User: How can a binder grip a helical surface where small and greasy side chains sit among charged ones? The target is a phage tail protein, and the binder is a 94-residue minibinder.

Target: MSWTQDDVKRLKVAIASGQLSVRHGDRQVTYQSVEAMLTALDRMESELAAAAPARKPATRRYRFTTLRGF

Starting binder: HHHHRRRRRRRREFRRIFRAMVRELRRSSIREYDRIERRYKRRFRRIFSKDEIMEFITVFVEAFKEYRRGGISRRILRALVRIGIDVIEDILDQ

Predicted starting complex, target first:
């Protein structure tokens, strides 16, 4: 299951407004507690940070033909 | 551009008032919390006019009552503060 930044935002808003139900895409999720919501939020944020591309990829190494014959 | 300066000022003002409310809650008995909540809600509404802030203040004061009663941990209260500030600052940056 892939989380988006919109999912994180919706969960934060629900926590801040005291709601246990959150819509994620086409699903409605109801959490058992604020503790469960905080756990889910930590997981979502960790997954998104791990999936984020580098801010700018380093200059890609070129494989020029000059190195092949060795 | 003055938009970035105004946003920073609004965030600082929210945090200043919020911290003042927390200090007052900390030094007061729980029976005073409804009065404190109403007073700070009027102050926040006057300055910011955002319903989301009033909703968060309701949630936070209730959580602080439970923290004082031992019903939730300091860790949970701190997480709620962090998340609430993130949400409110996003609203204030709009």
């Amino acid at each position: 299951m892939s989380w988006t930044q919109d999912d994180v935002k919706r969960l934060k808003v629900a926590i801040a407004s005291g709601q246990l139900s959150v819509r994620h895409g086409d699903r409605q999720v109801t959490y058992q507690s604020v503790e469960a919501m905080l756990t889910a939020l930590d997981r979502m944020e960790s997954e998104l940070a791990a999936a984020a591309p580098a801010r700018k990829p380093a200059t890609r190494r070129y494989r020029f033909t000059t190195l092949r014959g060795f | 551009h003055h938009h970035h300066r105004r946003r920073r000022r609004r965030r600082r003002e929210f945090r200043r008032i919020f911290r003042a409310m927390v200090r007052e809650l900390r030094r007061s008995s729980i029976r005073e919390y409804d009065r404190i909540e109403r007073r700070y809600k009027r102050r926040f509404r006057r300055i910011f006019s955002k319903d989301e802030i009033m909703e968060f203040i309701t949630v936070f004061v209730e959580a602080f009552k439970e923290y004082r009663r031992g019903g939730i941990s300091r860790r949970i209260l701190r997480a709620l503060v962090r998340i609430g500030i993130d949400v409110i600052e996003d609203i204030l940056d709009q």

Model: It has to cover nonpolar surface, including target I15, A16 and L38, while accommodating charges such as K12 and E35. It starts with helices 3 and 4 against this site. Every structure and binding outcome here is computed, not measured.

User: Binder V87, in helix 4, rests against target K12, V13 and A16. How does V87→L affect binding?

Model: Predicted binding is greatly impaired, and no reliable pose emerges. Leucine may be too long for this spot.

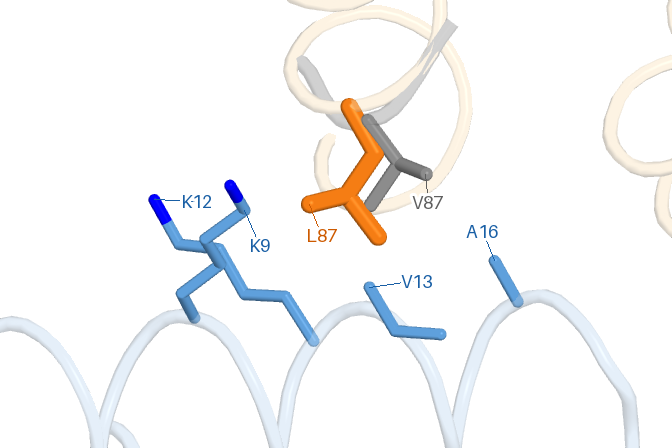
V87→L overlaid on the earlier pose near target K9, K12, V13 and A16, with the old side chain gray, the new one orange and target residues blue. The close-ups each come from a single predicted structure, whose polar contacts are dashed; the description keeps to bonds found in a majority of the models.

User: Will the target be bound less tightly if that valine is instead replaced through V87→S?

Model: Yes, far less tightly in the prediction, again without a dependable pose. Serine is small and polar, so both results together suggest a need for valine's compact, nonpolar shape.

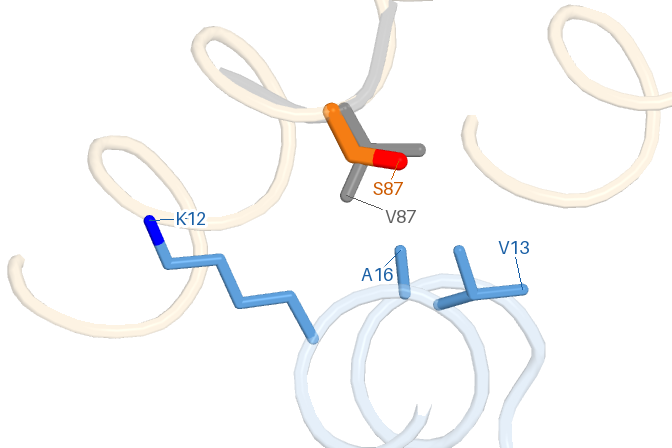
V87→S overlaid on the earlier pose near target K12, V13 and A16.

User: Binder I76, in helix 4, touches target E35 and L38. Does I76→E damage the interface?

Model: Yes, predicted binding suffers. The pose shifts and the glutamate sits near E35, probably trading nonpolar packing for repulsion.

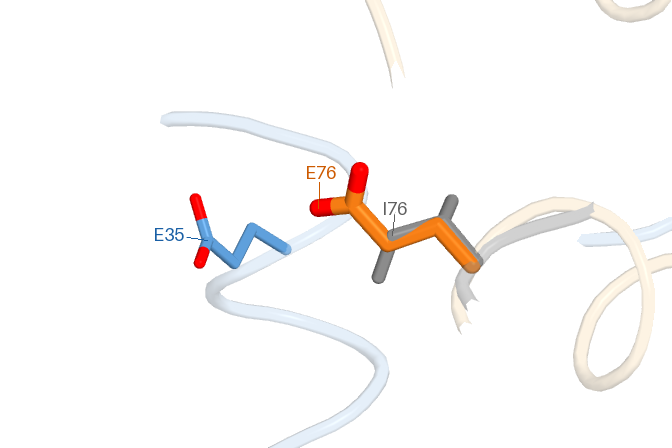
I76→E beside target E35, with the old binder overlaid on the new pose.

User: Binder F60, in helix 3, has no lasting target contact. True or false: F60→L costs some binding.

Model: False; modelled binding is retained. Leucine makes no lasting contact either. A salt bridge appears between binder D90 and target K9 without clear benefit, and F60 stays.

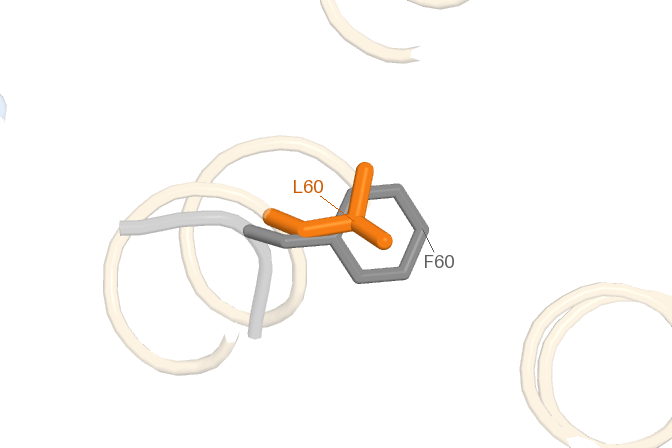
F60→L, with no target residue close enough to draw.

User: Binder V59, in helix 3, lies against target S17 and G18. Does V59→N strengthen the hold?

Model: No, predicted binding stays roughly level. Asparagine keeps those contacts and hydrogen-bonds to the backbone of target I15 and A16. The pose shifts, bringing binder F18 to target L67, and binder V22 and L77 to target F70. Extra contacts need not bring a gain, and the starting binder remains the working design.

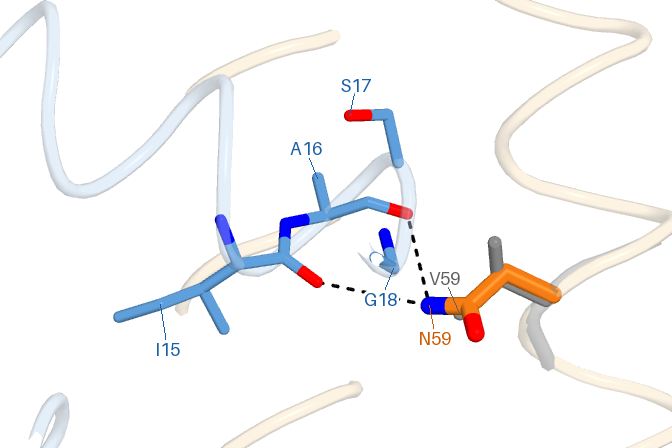
V59→N near target I15, A16, S17 and G18, with the old binder overlaid on the new pose.

User: Binder I83, in helix 4, meets target K12, I15 and L41. What is the outcome of I83→V?

Model: Predicted binding improves, and this becomes the working design. In a shifted pose, valine keeps K12 and I15 but loses L41. The shorter side chain may let the helices settle together better.

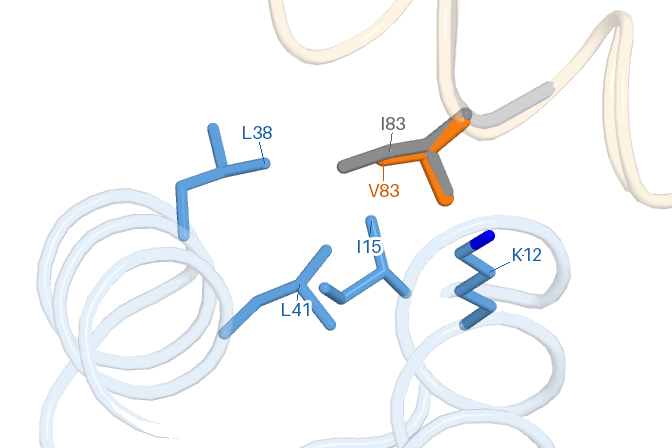
I83→V among target K12, I15, L38 and L41, with the old binder overlaid on the new pose.

User: Binder F56, in helix 3, covers target A16. Is the target bound less tightly after F56→Q?

Model: Yes, much less tightly in the model. Glutamine only grazes A16, the pose moves, and binder V59 loses target S17. A broad ring probably covers alanine better than a flexible polar chain does.

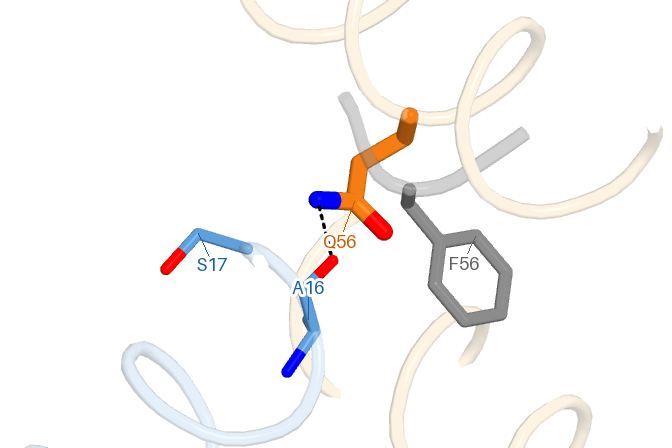
F56→Q near target A16 and S17.

User: Back at binder F60, which lacks a steady target contact, does F60→I harm the interface?

Model: No, binding is expected to hold. Isoleucine does not engage the target either, so this position seems tolerant of nonpolar swaps. F60 stays.

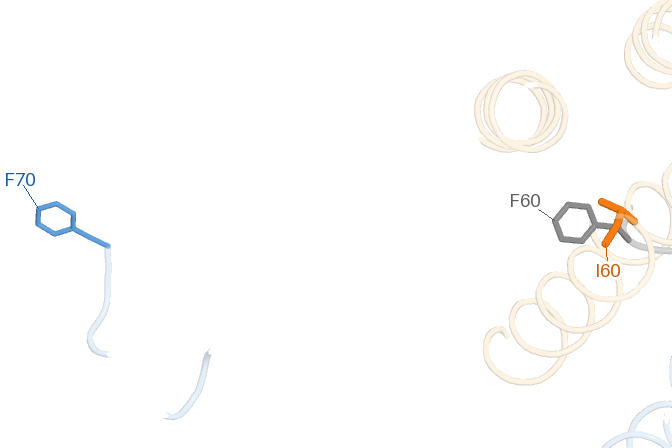
F60→I with target F70 nearby.

User: Binder V59 now touches target S17. True or false: V59→A sacrifices some binding.

Model: False; predicted binding is retained. Alanine just brushes target A16, S17 and G18, suggesting that valine contributes little. The working design is unchanged.

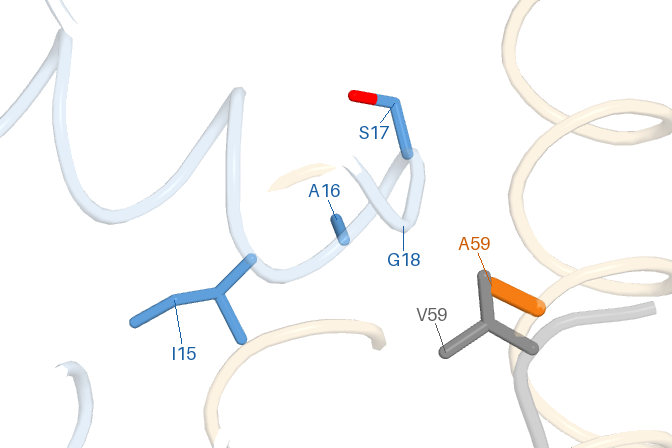
V59→A near target I15, A16, S17 and G18.

User: Binder A63, in helix 3, makes no persistent target contact. Does A63→Y strengthen the hold?

Model: Yes, it strengthens modelled binding and joins the working design. Tyrosine hydrogen-bonds to the backbone of target I15 and leans on V34, while a shift in pose brings binder L80 against target L38. It likely spans a gap that alanine could not.

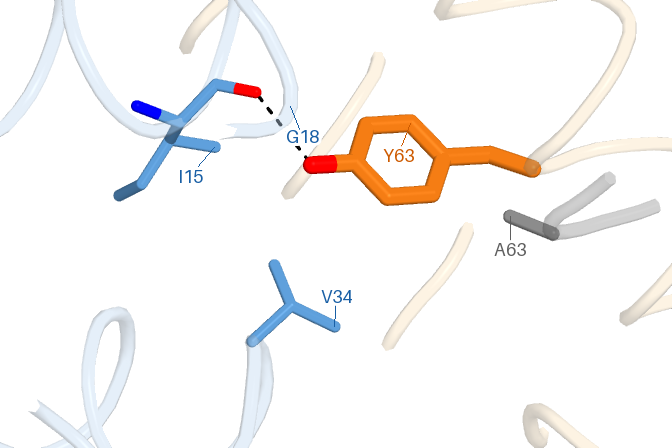
A63→Y near target I15, G18 and V34.

User: Binder R75, in helix 4, has no regular partner on the target. How does R75→I fare?

Model: Predicted binding is essentially unchanged. The pose moves, but isoleucine finds no partner either, and R75 stays.

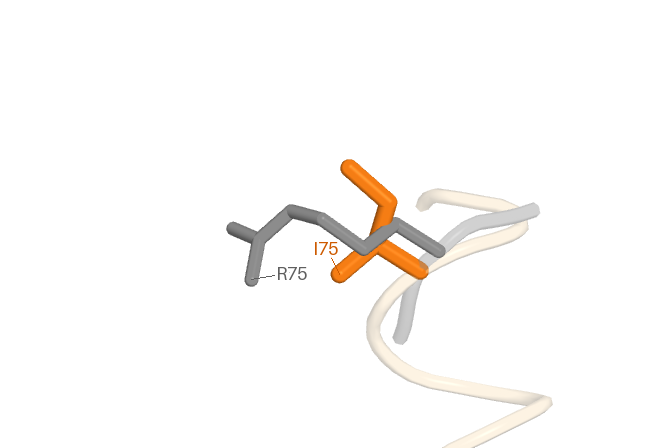
R75→I, with the old binder overlaid on the new pose and no target residue close enough to draw.

User: Binder F56 still rests on target A16. Will F56→Y loosen binding?

Model: No, predicted binding tightens, and the mutation is carried forward. Tyrosine keeps A16 and adds S17. Binder V59 loses target G18, and binder R82 no longer sits near the like charge of target K12. Keeping the ring while extending its reach may explain why tyrosine helps where glutamine hurts.

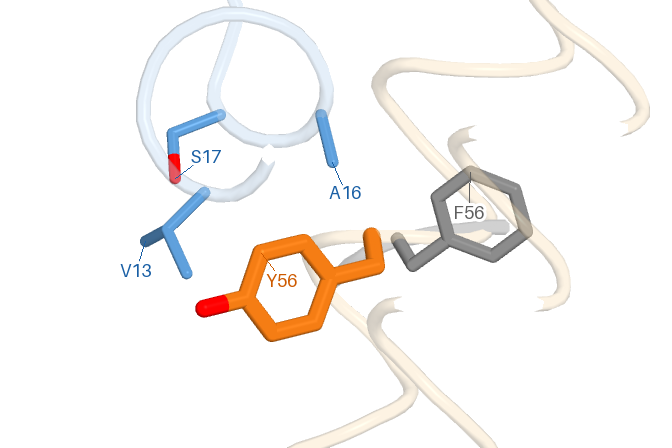
F56→Y near target V13, A16 and S17, with the old binder overlaid on the new pose.

User: In this working design, binder V59 contacts target A16 and S17. Does V59→A damage the interface here?

Model: No, binding is again expected to hold. Alanine keeps S17, and in the shifted pose binder Y63 reaches target G18, perhaps compensating. V59 stays.

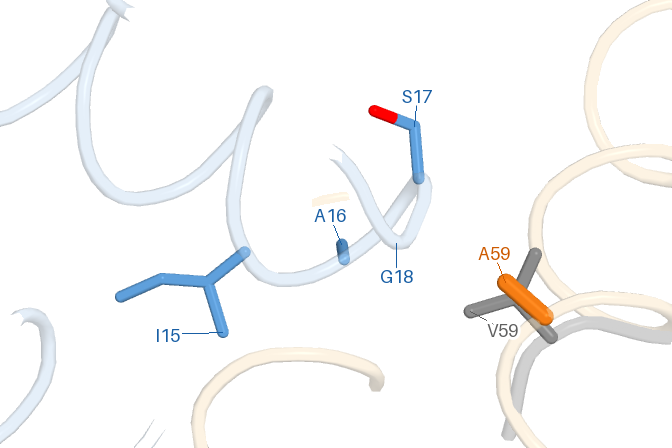
V59→A beside target I15, A16, S17 and G18.

User: Binder Y63 hydrogen-bonds to the target's I15 backbone and touches V34. True or false: Y63→E costs binding.

Model: True, the predicted loss is large. Glutamate still touches V34, but the hydrogen bond goes. The pose shifts, binder Y56 loses target S17, and binder V59 loses A16 and S17. A new backbone hydrogen bond from Y56 to A16 and a salt bridge from binder R82 to target E45 do not compensate. Glutamate probably suits this spot poorly because it lacks a ring, cannot donate a hydrogen bond when charged, and brings negative charge near target E35.

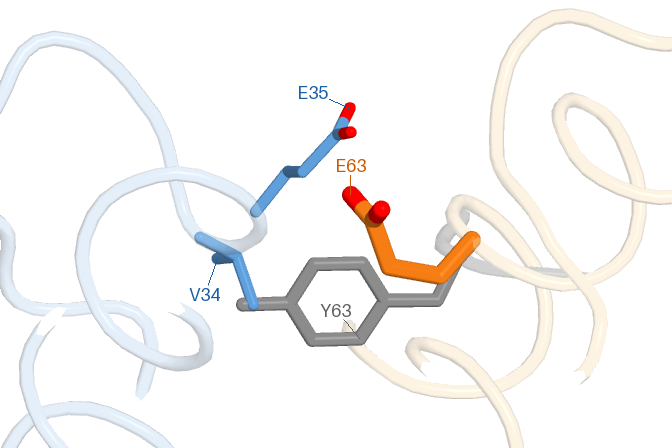
Y63→E near target V34 and E35, with the old binder overlaid on the new pose.

User: Binder E62, in helix 3, has no stable target contact. Does E62→A strengthen the hold?

Model: No, computed binding stays about where it was. Alanine is similarly uninvolved, and E62 is kept.

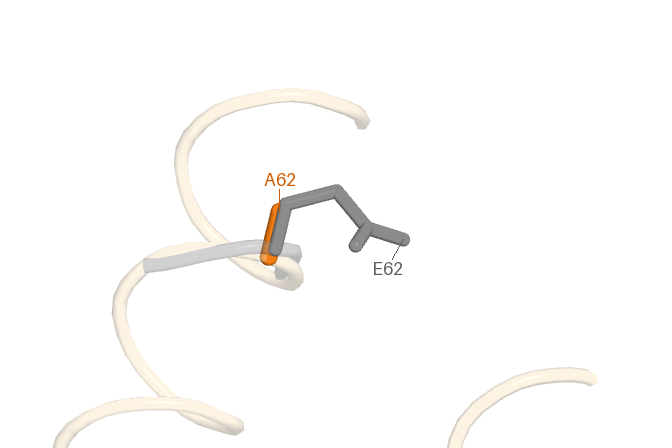
E62→A, with no target residue close enough to draw.

User: Binder H2, in a loop at the start of the chain, does not consistently touch the target. What comes of H2→R?

Model: Predicted binding is about the same. Arginine finds no steady partner, so H2 remains.

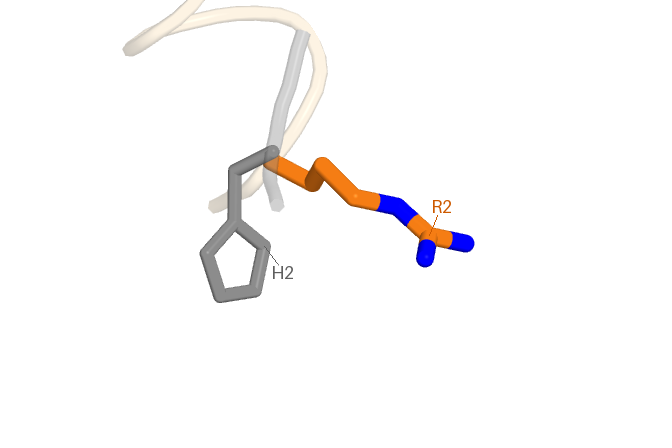
H2→R, with no target residue near enough to show.

User: Binder R19, in helix 1, also lacks a lasting contact. Is the target bound less tightly after R19→K?

Model: No, about equally tightly in the model. Lysine preserves the charge and makes no lasting contact either. R19 stays.

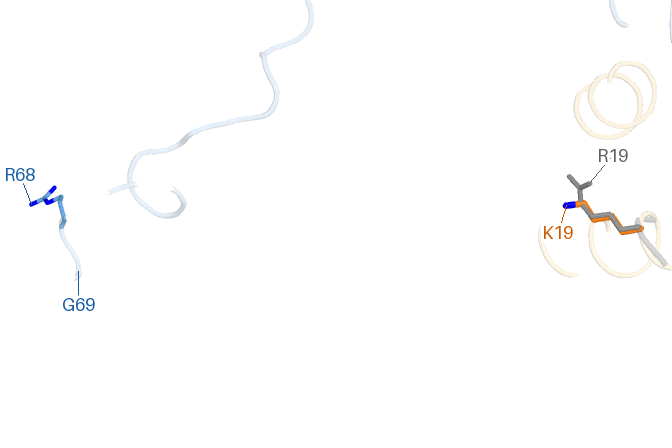
R19→K near target R68 and G69.

User: Binder R82, in helix 4, has no steady hold on the target. Does R82→D damage the interface?

Model: Yes, predicted binding suffers, so R82 stays. Aspartate skims target F64 and T66, and binder V59 regains target G18. These contacts do not explain the loss.

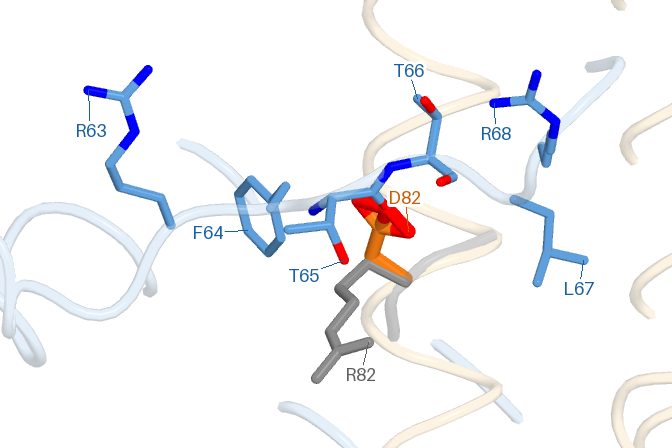
R82→D near target residues R63 through R68.

User: Which design comes out best, and what does this target want?

Model: The best carries I83→V, A63→Y and F56→Y, and is predicted to bind far better than the start, with a confidently modelled interface.

Its sequence: HHHHRRRRRRRREFRRIFRAMVRELRRSSIREYDRIERRYKRRFRRIFSKDEIMEYITVFVEYFKEYRRGGISRRILRALVRVGIDVIEDILDQ

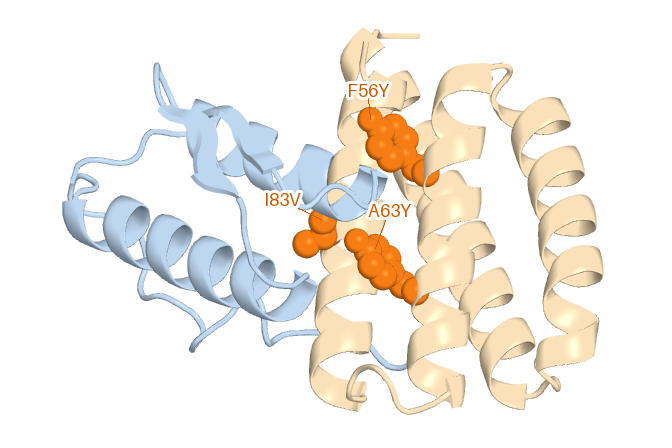
The final complex, with the target pale blue, the binder pale orange and side chains that differ from the start as orange spheres.

On binder helix 3, the predictions favor tyrosine at 56, covering target A16 and S17, and at 63, reaching V34 and the I15 backbone. Position 59 is forgiving.

On helix 4, they favor compact nonpolar side chains: valine at 83 against target K12 and I15, and valine at 87 against K12, V13 and A16. Binder I76, A79 and L80 gather around target L38, and binder D86 forms a salt bridge with K12, though of these only I76 is tested.

They argue against leucine or serine at 87, glutamine at 56, and acidic residues at 63, 76 or 82. The mutations tried at binder positions 2, 19, 60, 62 and 75 make little predicted difference.